# An antibody Fv against a bacterial MoaD/ThiS family protein

The starting design is an antibody Fv whose VH and VL loops sit against a bacterial MoaD/ThiS family protein.

Target: MGVRFQPVGLLKSYCRDLMDPDGSIPLAGREGDTLEVVCRDLGLPVKMISLFLVNGLPQNRTYCLRAGDLVKCVALIGGG

Starting design: VH: EVQLVQSGAEVKKPGASVKVSCKASGYTFLNVIMHWVRQAPGQGLEWMGRIVPYNGNTNYAQKFQGRVTMTRDTSISTAYMELSRLRSDDTAVYYCARAILDYWGQGTLVTVSS VL: QSVLTQPPSVSEAPRQRVTISCSGSSSDSEGLLIHWYQQLPGKAPKLLIYYNDERPAGVSDRFSGSKSGTSASLAISGLQSEDEADYYCAAEDTSLGVWVFGGGTKLTVL

Computed backbone of the complex, before any changes:
Amino acid sequence: MGVRFQPVGLLKSYCRDLMDPDGSIPLAGREGDTLEVVCRDLGLPVKMISLFLVNGLPQNRTYCLRAGDLVKCVALIGGG
Amino acid sequence: EVQLVQSGAEVKKPGASVKVSCKASGYTFLNVIMHWVRQAPGQGLEWMGRIVPYNGNTNYAQKFQGRVTMTRDTSISTAYMELSRLRSDDTAVYYCARAILDYWGQGTLVTVSS
Amino acid sequence: QSVLTQPPSVSEAPRQRVTISCSGSSSDSEGLLIHWYQQLPGKAPKLLIYYNDERPAGVSDRFSGSKSGTSASLAISGLQSEDEADYYCAAEDTSLGVWVFGGGTKLTVL
């Protein structure tokens, strides 16, 4: 029902204690917030994210979350 | 609007414990890390540790391991920091701050004196 | 863990520009993302710059941040008397899961 965030690869280091065993972070009550705001709240630096996939589709940092969204975050390769 | 409201000032004797509260409003408490930072009089900021509200996981600065306990009550959106075996150099203002330290509580002065 | 070093004080005349440095203690600090905080006398700190160079809504564009290698800088242009404050840099060391602060810099506007 709620939004789930899944940091991938190197981004997991920013979310060490936040993730469930399946590697995702449940985010109740975040519908209507942008990906950028949520990342800041989670301590995920948006500038290190090359790609957001929302339900498998690319979105930018200003996308407003909807109920049931699954978000994957992919890091910049070699961009630190 | 995001607000973090802390409990009032405390005066303690050496060897006692103190528990400071931080009530959050204006955002989803469960989803946002809460930090505790202190500042001794005339000194800089010192990170003490943080708690993840939704699962209670903590990480403490090495200096405070064994003396600090951070907890929360999710039903009232409140974080707590307890520091035990107080000594005079624990006299400081104690702040809660969330996420990337983007919002801060007003601070709680804890004075430890004999 | 990383150490962040700041000058203890800086001063500059009104309307001028000042920079405040924040230097990491080792090559490992090249990957740190630096945040900057202003602390007015008697007040809680306030976020000015995050992730090296991002500015939150409501913070004047007179404040800017940058980072090169292990060294970060906060720049304040058009100095005003209300800019007199202590300024702290900070970063999360993600390898240890801890946060560190610089020692702080007192800014005086002469």

Numbering runs sequentially along each chain, and residues without a VH or VL label belong to the target. Every structure and outcome here comes from computation, with nothing measured in an assay.

VH covers Asp17, Leu18 and the loop around Pro26, while its third loop meets the helical residues Arg40 and Asp41. VL touches Ser13 and Tyr14, as well as Arg40, Pro45 and Lys47. Each variant is built on and compared with the template, the best design so far.

## VH arginine 50 to isoleucine, VH arginine 98 to threonine, VL tyrosine 51 to phenylalanine

VH Arg50 forms a salt bridge with Asp17, and VH Arg98 with Asp41. VL Tyr51 lies against Pro45 and Lys47, with a backbone hydrogen bond to the latter. What happens without both charges and the tyrosine hydroxyl?

The variant is a far poorer predicted binder and cannot be placed reliably on the target. Lost charge pairing is a plausible cause, but the three mutations cannot be judged separately.

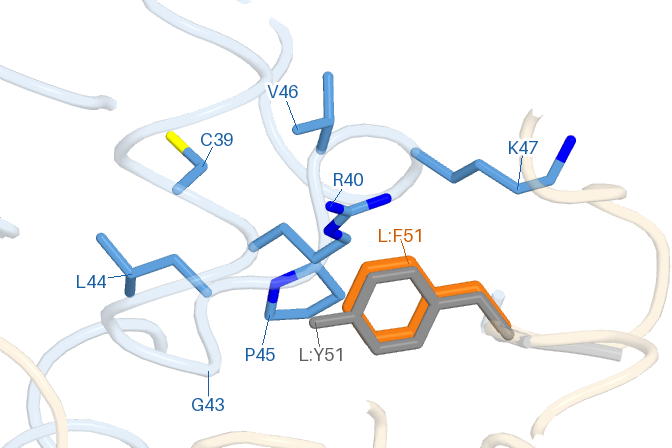
VL tyrosine 51 to phenylalanine near Pro45 and Lys47, with the old side chain gray, the new one orange and target residues blue. The close-ups each come from a single predicted structure, whose polar contacts are dashed; a bond that most other predictions lack is treated as absent in the text.

## VH isoleucine 33 to tryptophan, VH threonine 58 to asparagine, VL glutamate 92 to histidine

VH Ile33 rests on Leu18, while VH Thr58 only grazes Asp17 and VL Glu92 grazes Tyr14. How do two new rings and an amide fare?

Together they are predicted to stabilize the complex, and all three enter the template. VH Trp33 contacts Cys15 and Leu18 and hydrogen-bonds to the Leu42 backbone. VL His92 settles against Tyr14, while VH Asn58 stays peripheral. Fuller packing probably helps, though no single mutation can take the credit.

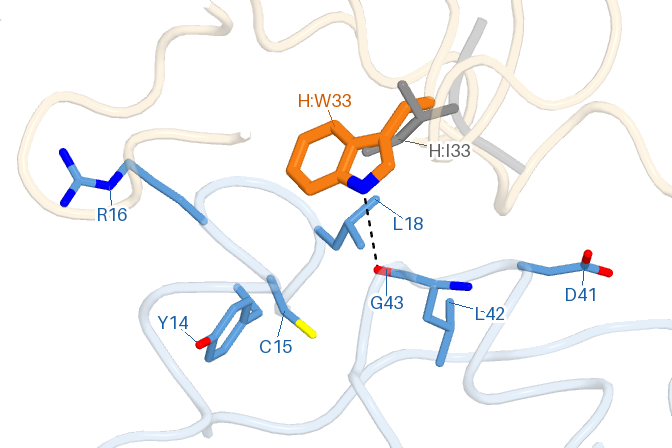
VH isoleucine 33 to tryptophan near Cys15, Leu18 and Leu42.

## VH isoleucine 100 to arginine

VH Ile100 leans on Arg40. Can a long, charged side chain do the same job?

The mutation is predicted to destabilize the complex severely, leaving no dependable model of the pairing. It likely trades nonpolar packing for repulsion between two arginines.

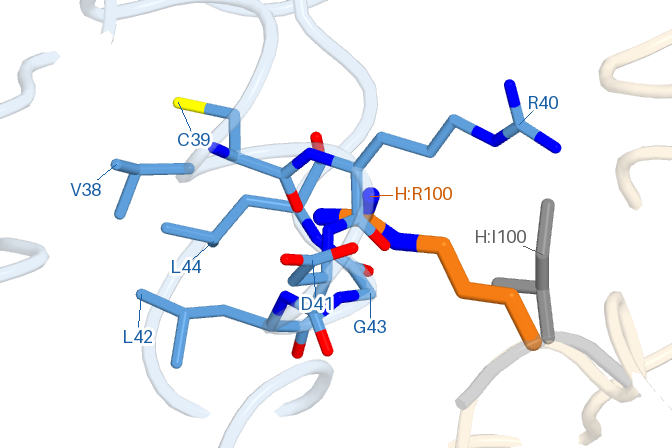
VH isoleucine 100 to arginine near Arg40 and Asp41, with the variant laid onto the earlier design's pose.

## VL threonine 94 to histidine

VL Thr94 touches Ser13 and Tyr14 and makes a backbone hydrogen bond to Arg16. What does a polar ring do here?

Predicted binding is about the same, so the template stands. VL His94 keeps the Tyr14 contact and hydrogen-bonds to Ser13 and Tyr14, perhaps making up for the lost bond to Arg16.

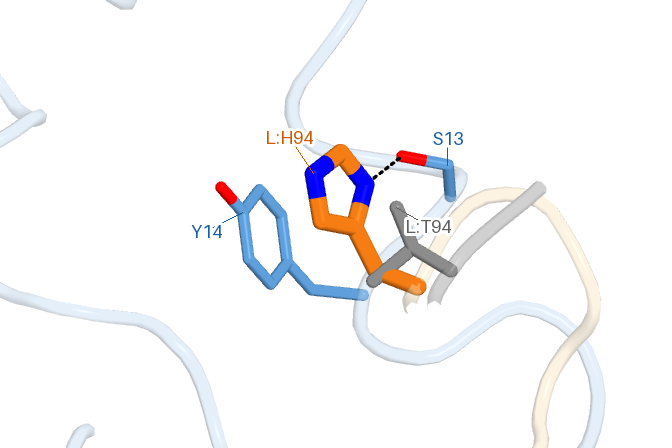
VL threonine 94 to histidine beside Ser13 and Tyr14.

## VL threonine 94 to phenylalanine

And if the same threonine, beside Ser13, Tyr14 and Arg16, becomes a nonpolar ring?

This variant is a much poorer predicted binder. VL Phe94 contacts only Tyr14, and a salt bridge that the template makes between VH Asp102 and Arg40 disappears. Since histidine is tolerated, the trouble probably lies less in having a ring than in lacking a polar group.

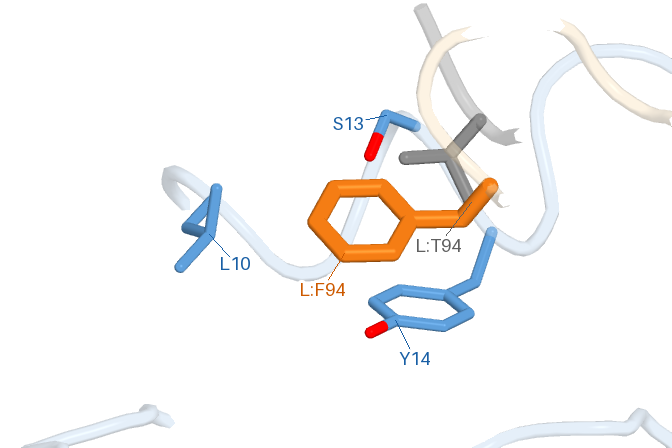
VL threonine 94 to phenylalanine near Leu10, Ser13 and Tyr14.

## VH asparagine 31 to aspartate

In the template, VH Asn31 touches Leu27 and hydrogen-bonds to the Pro26 backbone. How does a negative charge suit this loop?

It is predicted to destabilize the complex. VH Asp31 keeps Leu27, bonds to the Ala28 backbone instead and pairs with Arg30, while VH Asn57 loses its hydrogen bond to Asp17. The contacts do not clearly explain the decline, though aspartate cannot donate a hydrogen bond as the amide does.

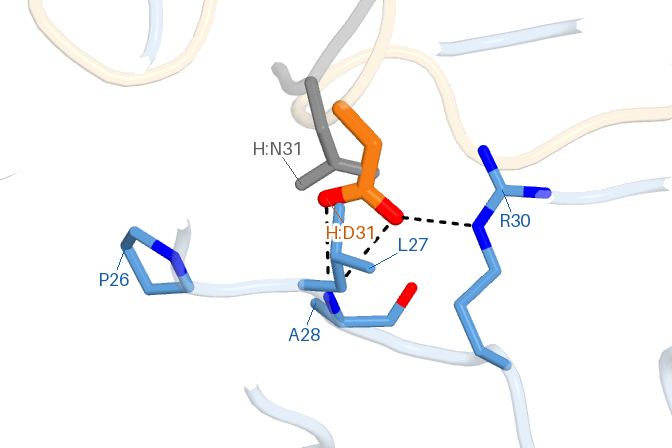
VH asparagine 31 to aspartate near Pro26, Leu27, Ala28 and Arg30.

## VH glycine 56 to valine

VH Gly56 has no lasting contact with the target. Does a branched side chain matter here?

Predicted stability is essentially unchanged, and the template keeps glycine. VH Val56 does not engage the target either. Elsewhere, VH Trp33 gains contacts with Asp17 and Gly43 while VL Thr94 loses its bond to Arg16, changes that may offset each other.

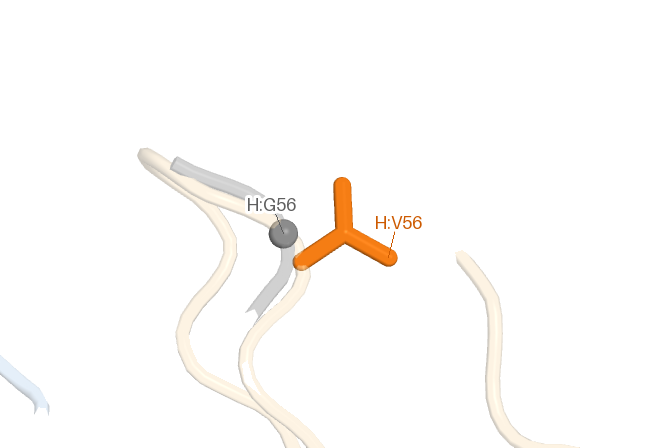
VH glycine 56 to valine, with no target residue close enough to draw.

## VH leucine 101 to proline, VL glycine 31 to histidine

Neither VH Leu101 nor VL Gly31 holds a contact with the target. What comes of changing both?

The result is a better predicted binder and becomes the template. Neither new residue engages the target, although VH Arg50 gains a hydrogen bond to the Arg16 backbone. Adding proline and removing glycine could each stiffen a loop, but that is conjecture, and their contributions are not separated.

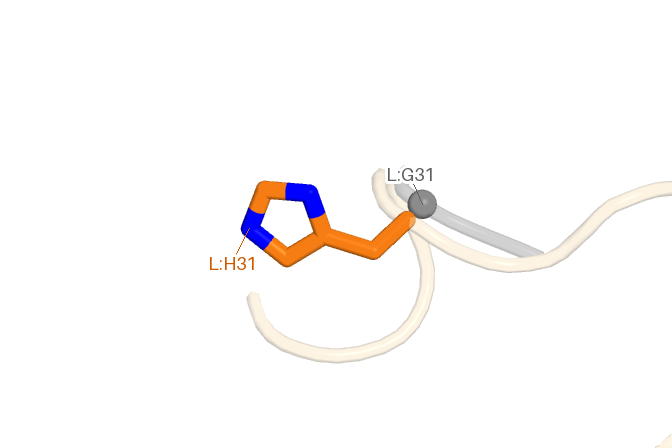
VL glycine 31 to histidine, with no target residue close enough to draw.

## VH tryptophan 33 to arginine

VH Trp33 lies against Cys15 and Leu18 and bonds to the Leu42 backbone. How does arginine compare?

This mutation is predicted to stabilize the complex and is carried forward. VH Arg33 keeps Leu18 and Leu42, and adds a salt bridge to Asp17 and a hydrogen bond to the Tyr14 backbone. VL Tyr51 also gains bonds to the Gly43 and Leu44 backbones, and VH Asn31 to Arg30, though some contacts elsewhere go. Arginine seems to suit a mixed site, with its chain against leucine and its charged tip among oxygens.

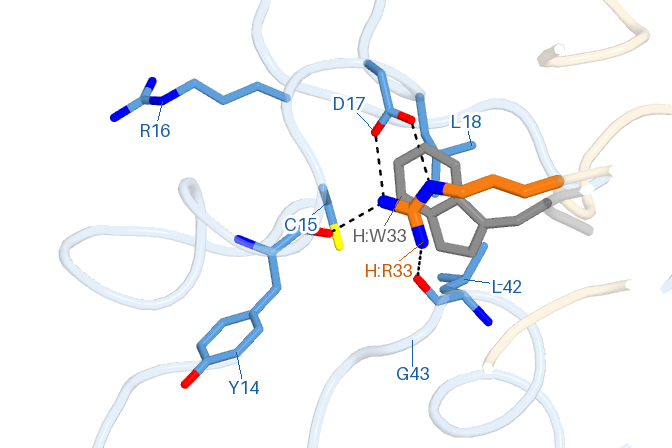
VH tryptophan 33 to arginine near Tyr14, Asp17, Leu18 and Leu42.

## VH alanine 99 to histidine

VH Ala99 sits against Asp41. What follows when its methyl group becomes a ring?

The complex is predicted to be greatly destabilized. VH His99 contacts Arg40 and Asp41 and bonds to their backbones, but the VH Asp102 salt bridge with Arg40 is lost, along with hydrogen bonds from VH Asn31 and VL Tyr51. The extra bulk probably displaces the surrounding interface.

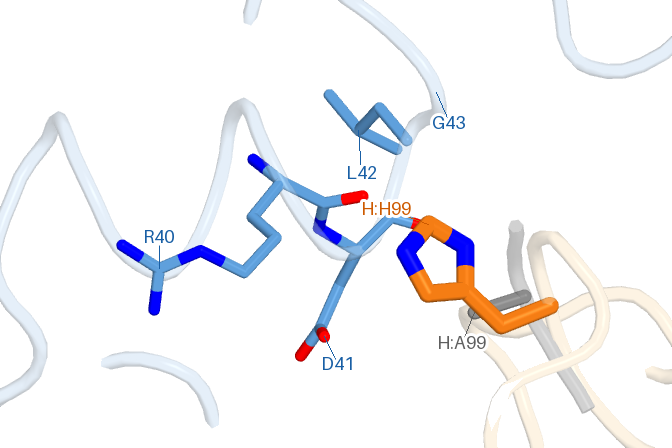
VH alanine 99 to histidine beside Arg40 and Asp41.

## VH asparagine 55 to arginine, VH arginine 98 to leucine, VL tyrosine 50 to serine

VH Asn55 now only brushes Asp17, VH Arg98 pairs with Asp41, and VL Tyr50 rests against Arg40. What is the balance when all three change?

The variant is a poorer predicted binder. VH Arg55 pairs with Asp20 and bonds to the Asp17 and Met19 backbones, but VH Leu98 and VL Ser50 make no stable contact, and VH Tyr54 loses its bond to Asp20. The losses around Arg40 and Asp41 may outweigh the gains.

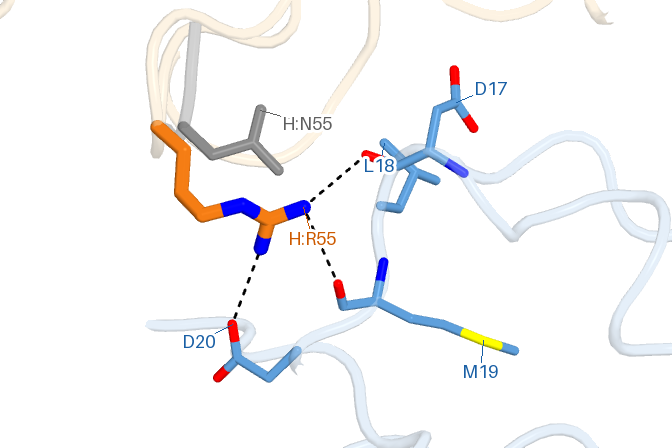
VH asparagine 55 to arginine near Asp17, Met19 and Asp20.

## VH arginine 33 to leucine, VL tyrosine 50 to aspartate

VH Arg33 links Tyr14, Asp17, Leu18 and Leu42, while VL Tyr50 touches Arg40. How do leucine and an acid perform in their places?

The pair is predicted to destabilize the complex sharply. VH Leu33 retains only Leu18, VL Asp50 forms no steady pairing with Arg40, and VH Asp102 loses its own. Stripping the polar network at VH position 33 likely contributes, though the mutations share the result.

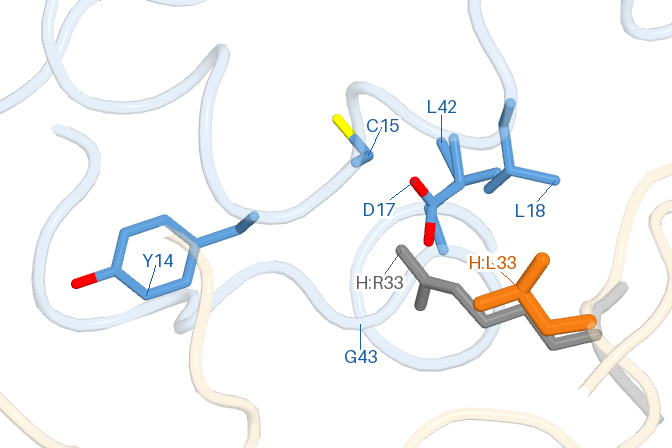
VH arginine 33 to leucine near Tyr14, Asp17, Leu18 and Leu42.

## VH alanine 99 to aspartate

What if VH Ala99, against Asp41, becomes a short acid?

A poorer predicted binder results, with a smaller drop than for histidine. VH Asp99 bonds to the Gly43 backbone but brings negative charge close to Asp41. Repulsion probably adds to the cost of filling a tight space.

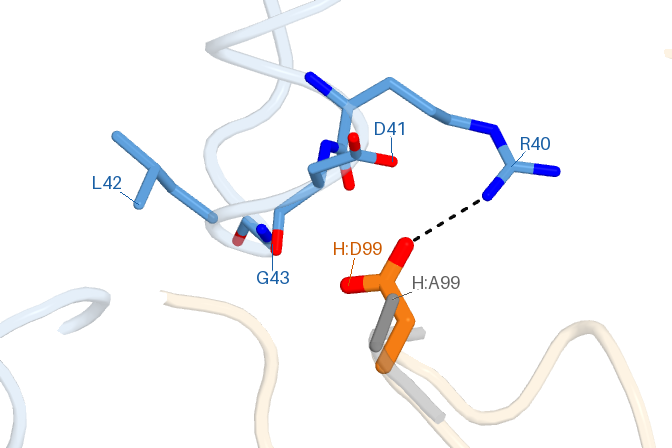
VH alanine 99 to aspartate near Asp41 and Gly43.

## VH asparagine 31 to arginine, VH tyrosine 54 to phenylalanine, VH alanine 99 to asparagine

VH Asn31 contacts Leu27 and Arg30, and VH Ala99 contacts Asp41. VH Tyr54 lies on Leu18 and Pro26 and hydrogen-bonds to Asp20 and the Leu18 backbone. Where does this combination lead?

It is predicted to destabilize the complex. VH Arg31 takes over the Leu18 bond, pairs with Asp20 and spreads across Ile25 to Leu27, while VH Phe54 hardly reaches the target. VH Asn99 bonds to the Arg40 and Gly43 backbones, but VH Arg33 loses Leu42 and VH Asp102 loses its salt bridge. Crowding at VH position 99 would fit, but the other mutations may also be responsible.

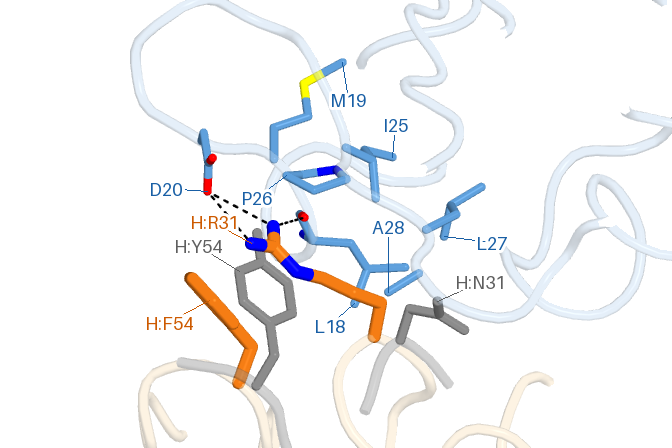
VH asparagine 31 to arginine and VH tyrosine 54 to phenylalanine near Leu18, Asp20, Pro26 and Leu27.

## VH arginine 50 to glycine

VH Arg50 lies against Asp17 and forms a salt bridge with it. What does removing the whole side chain do?

The variant is neither a better nor a poorer predicted binder, and the template stays. VH Gly50 makes no lasting contact, and VL Tyr51 trades its bonds to Gly43 and Leu44 for packing against Lys47. With VH Arg33 available to pair with Asp17, a second arginine may be redundant.

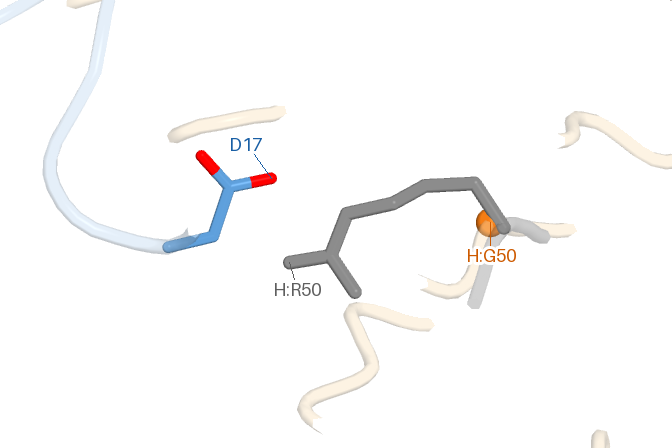
VH arginine 50 to glycine near Asp17.

## What this target wants

The best design carries VH Arg33, Asn58 and Pro101 with VL His31 and His92. It is a far better predicted binder than the starting design, and its interface is modelled with confidence.

Final design: VH: EVQLVQSGAEVKKPGASVKVSCKASGYTFLNVRMHWVRQAPGQGLEWMGRIVPYNGNNNYAQKFQGRVTMTRDTSISTAYMELSRLRSDDTAVYYCARAIPDYWGQGTLVTVSS VL: QSVLTQPPSVSEAPRQRVTISCSGSSSDSEHLLIHWYQQLPGKAPKLLIYYNDERPAGVSDRFSGSKSGTSASLAISGLQSEDEADYYCAAHDTSLGVWVFGGGTKLTVL

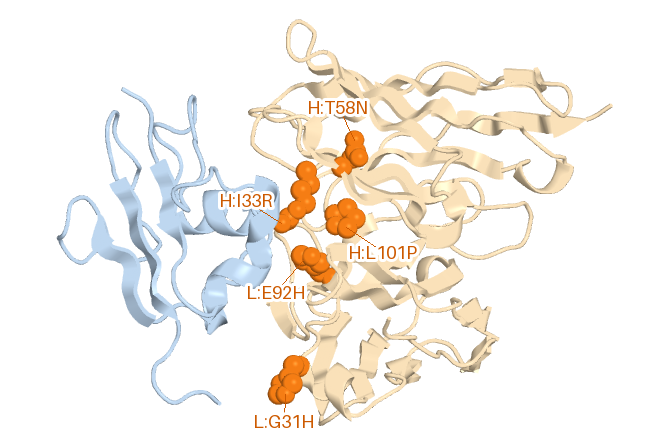
The whole final complex, with the target pale blue, the binder pale orange and side chains that differ from the start as orange spheres.

The predictions favor arginine at VH position 33, where it joins Asp17, Leu18 and nearby backbone oxygens. With it in place, VH Arg50 appears dispensable. They also favor a neutral amide at VH position 31 and a hydrogen-bonding side chain, threonine or histidine, at VL position 94.

Around Arg40 and Asp41, the predictions favor small VH Ala99 and nonpolar VH Ile100. The salt bridge between VH Asp102 and Arg40 looks worth preserving, since several poorer variants lose it. VH Arg98, VH Tyr54, VL Tyr50 and VL Tyr51 also carry the modelled interface, though they are changed only in groups, so the case for each is less certain.

The changes to avoid, by these predictions, are bulk or acid at VH position 99, arginine at VH position 100, aspartate at VH position 31 and phenylalanine at VL position 94. A new hydrogen bond or salt bridge offers little predicted benefit when it disturbs the contacts around it.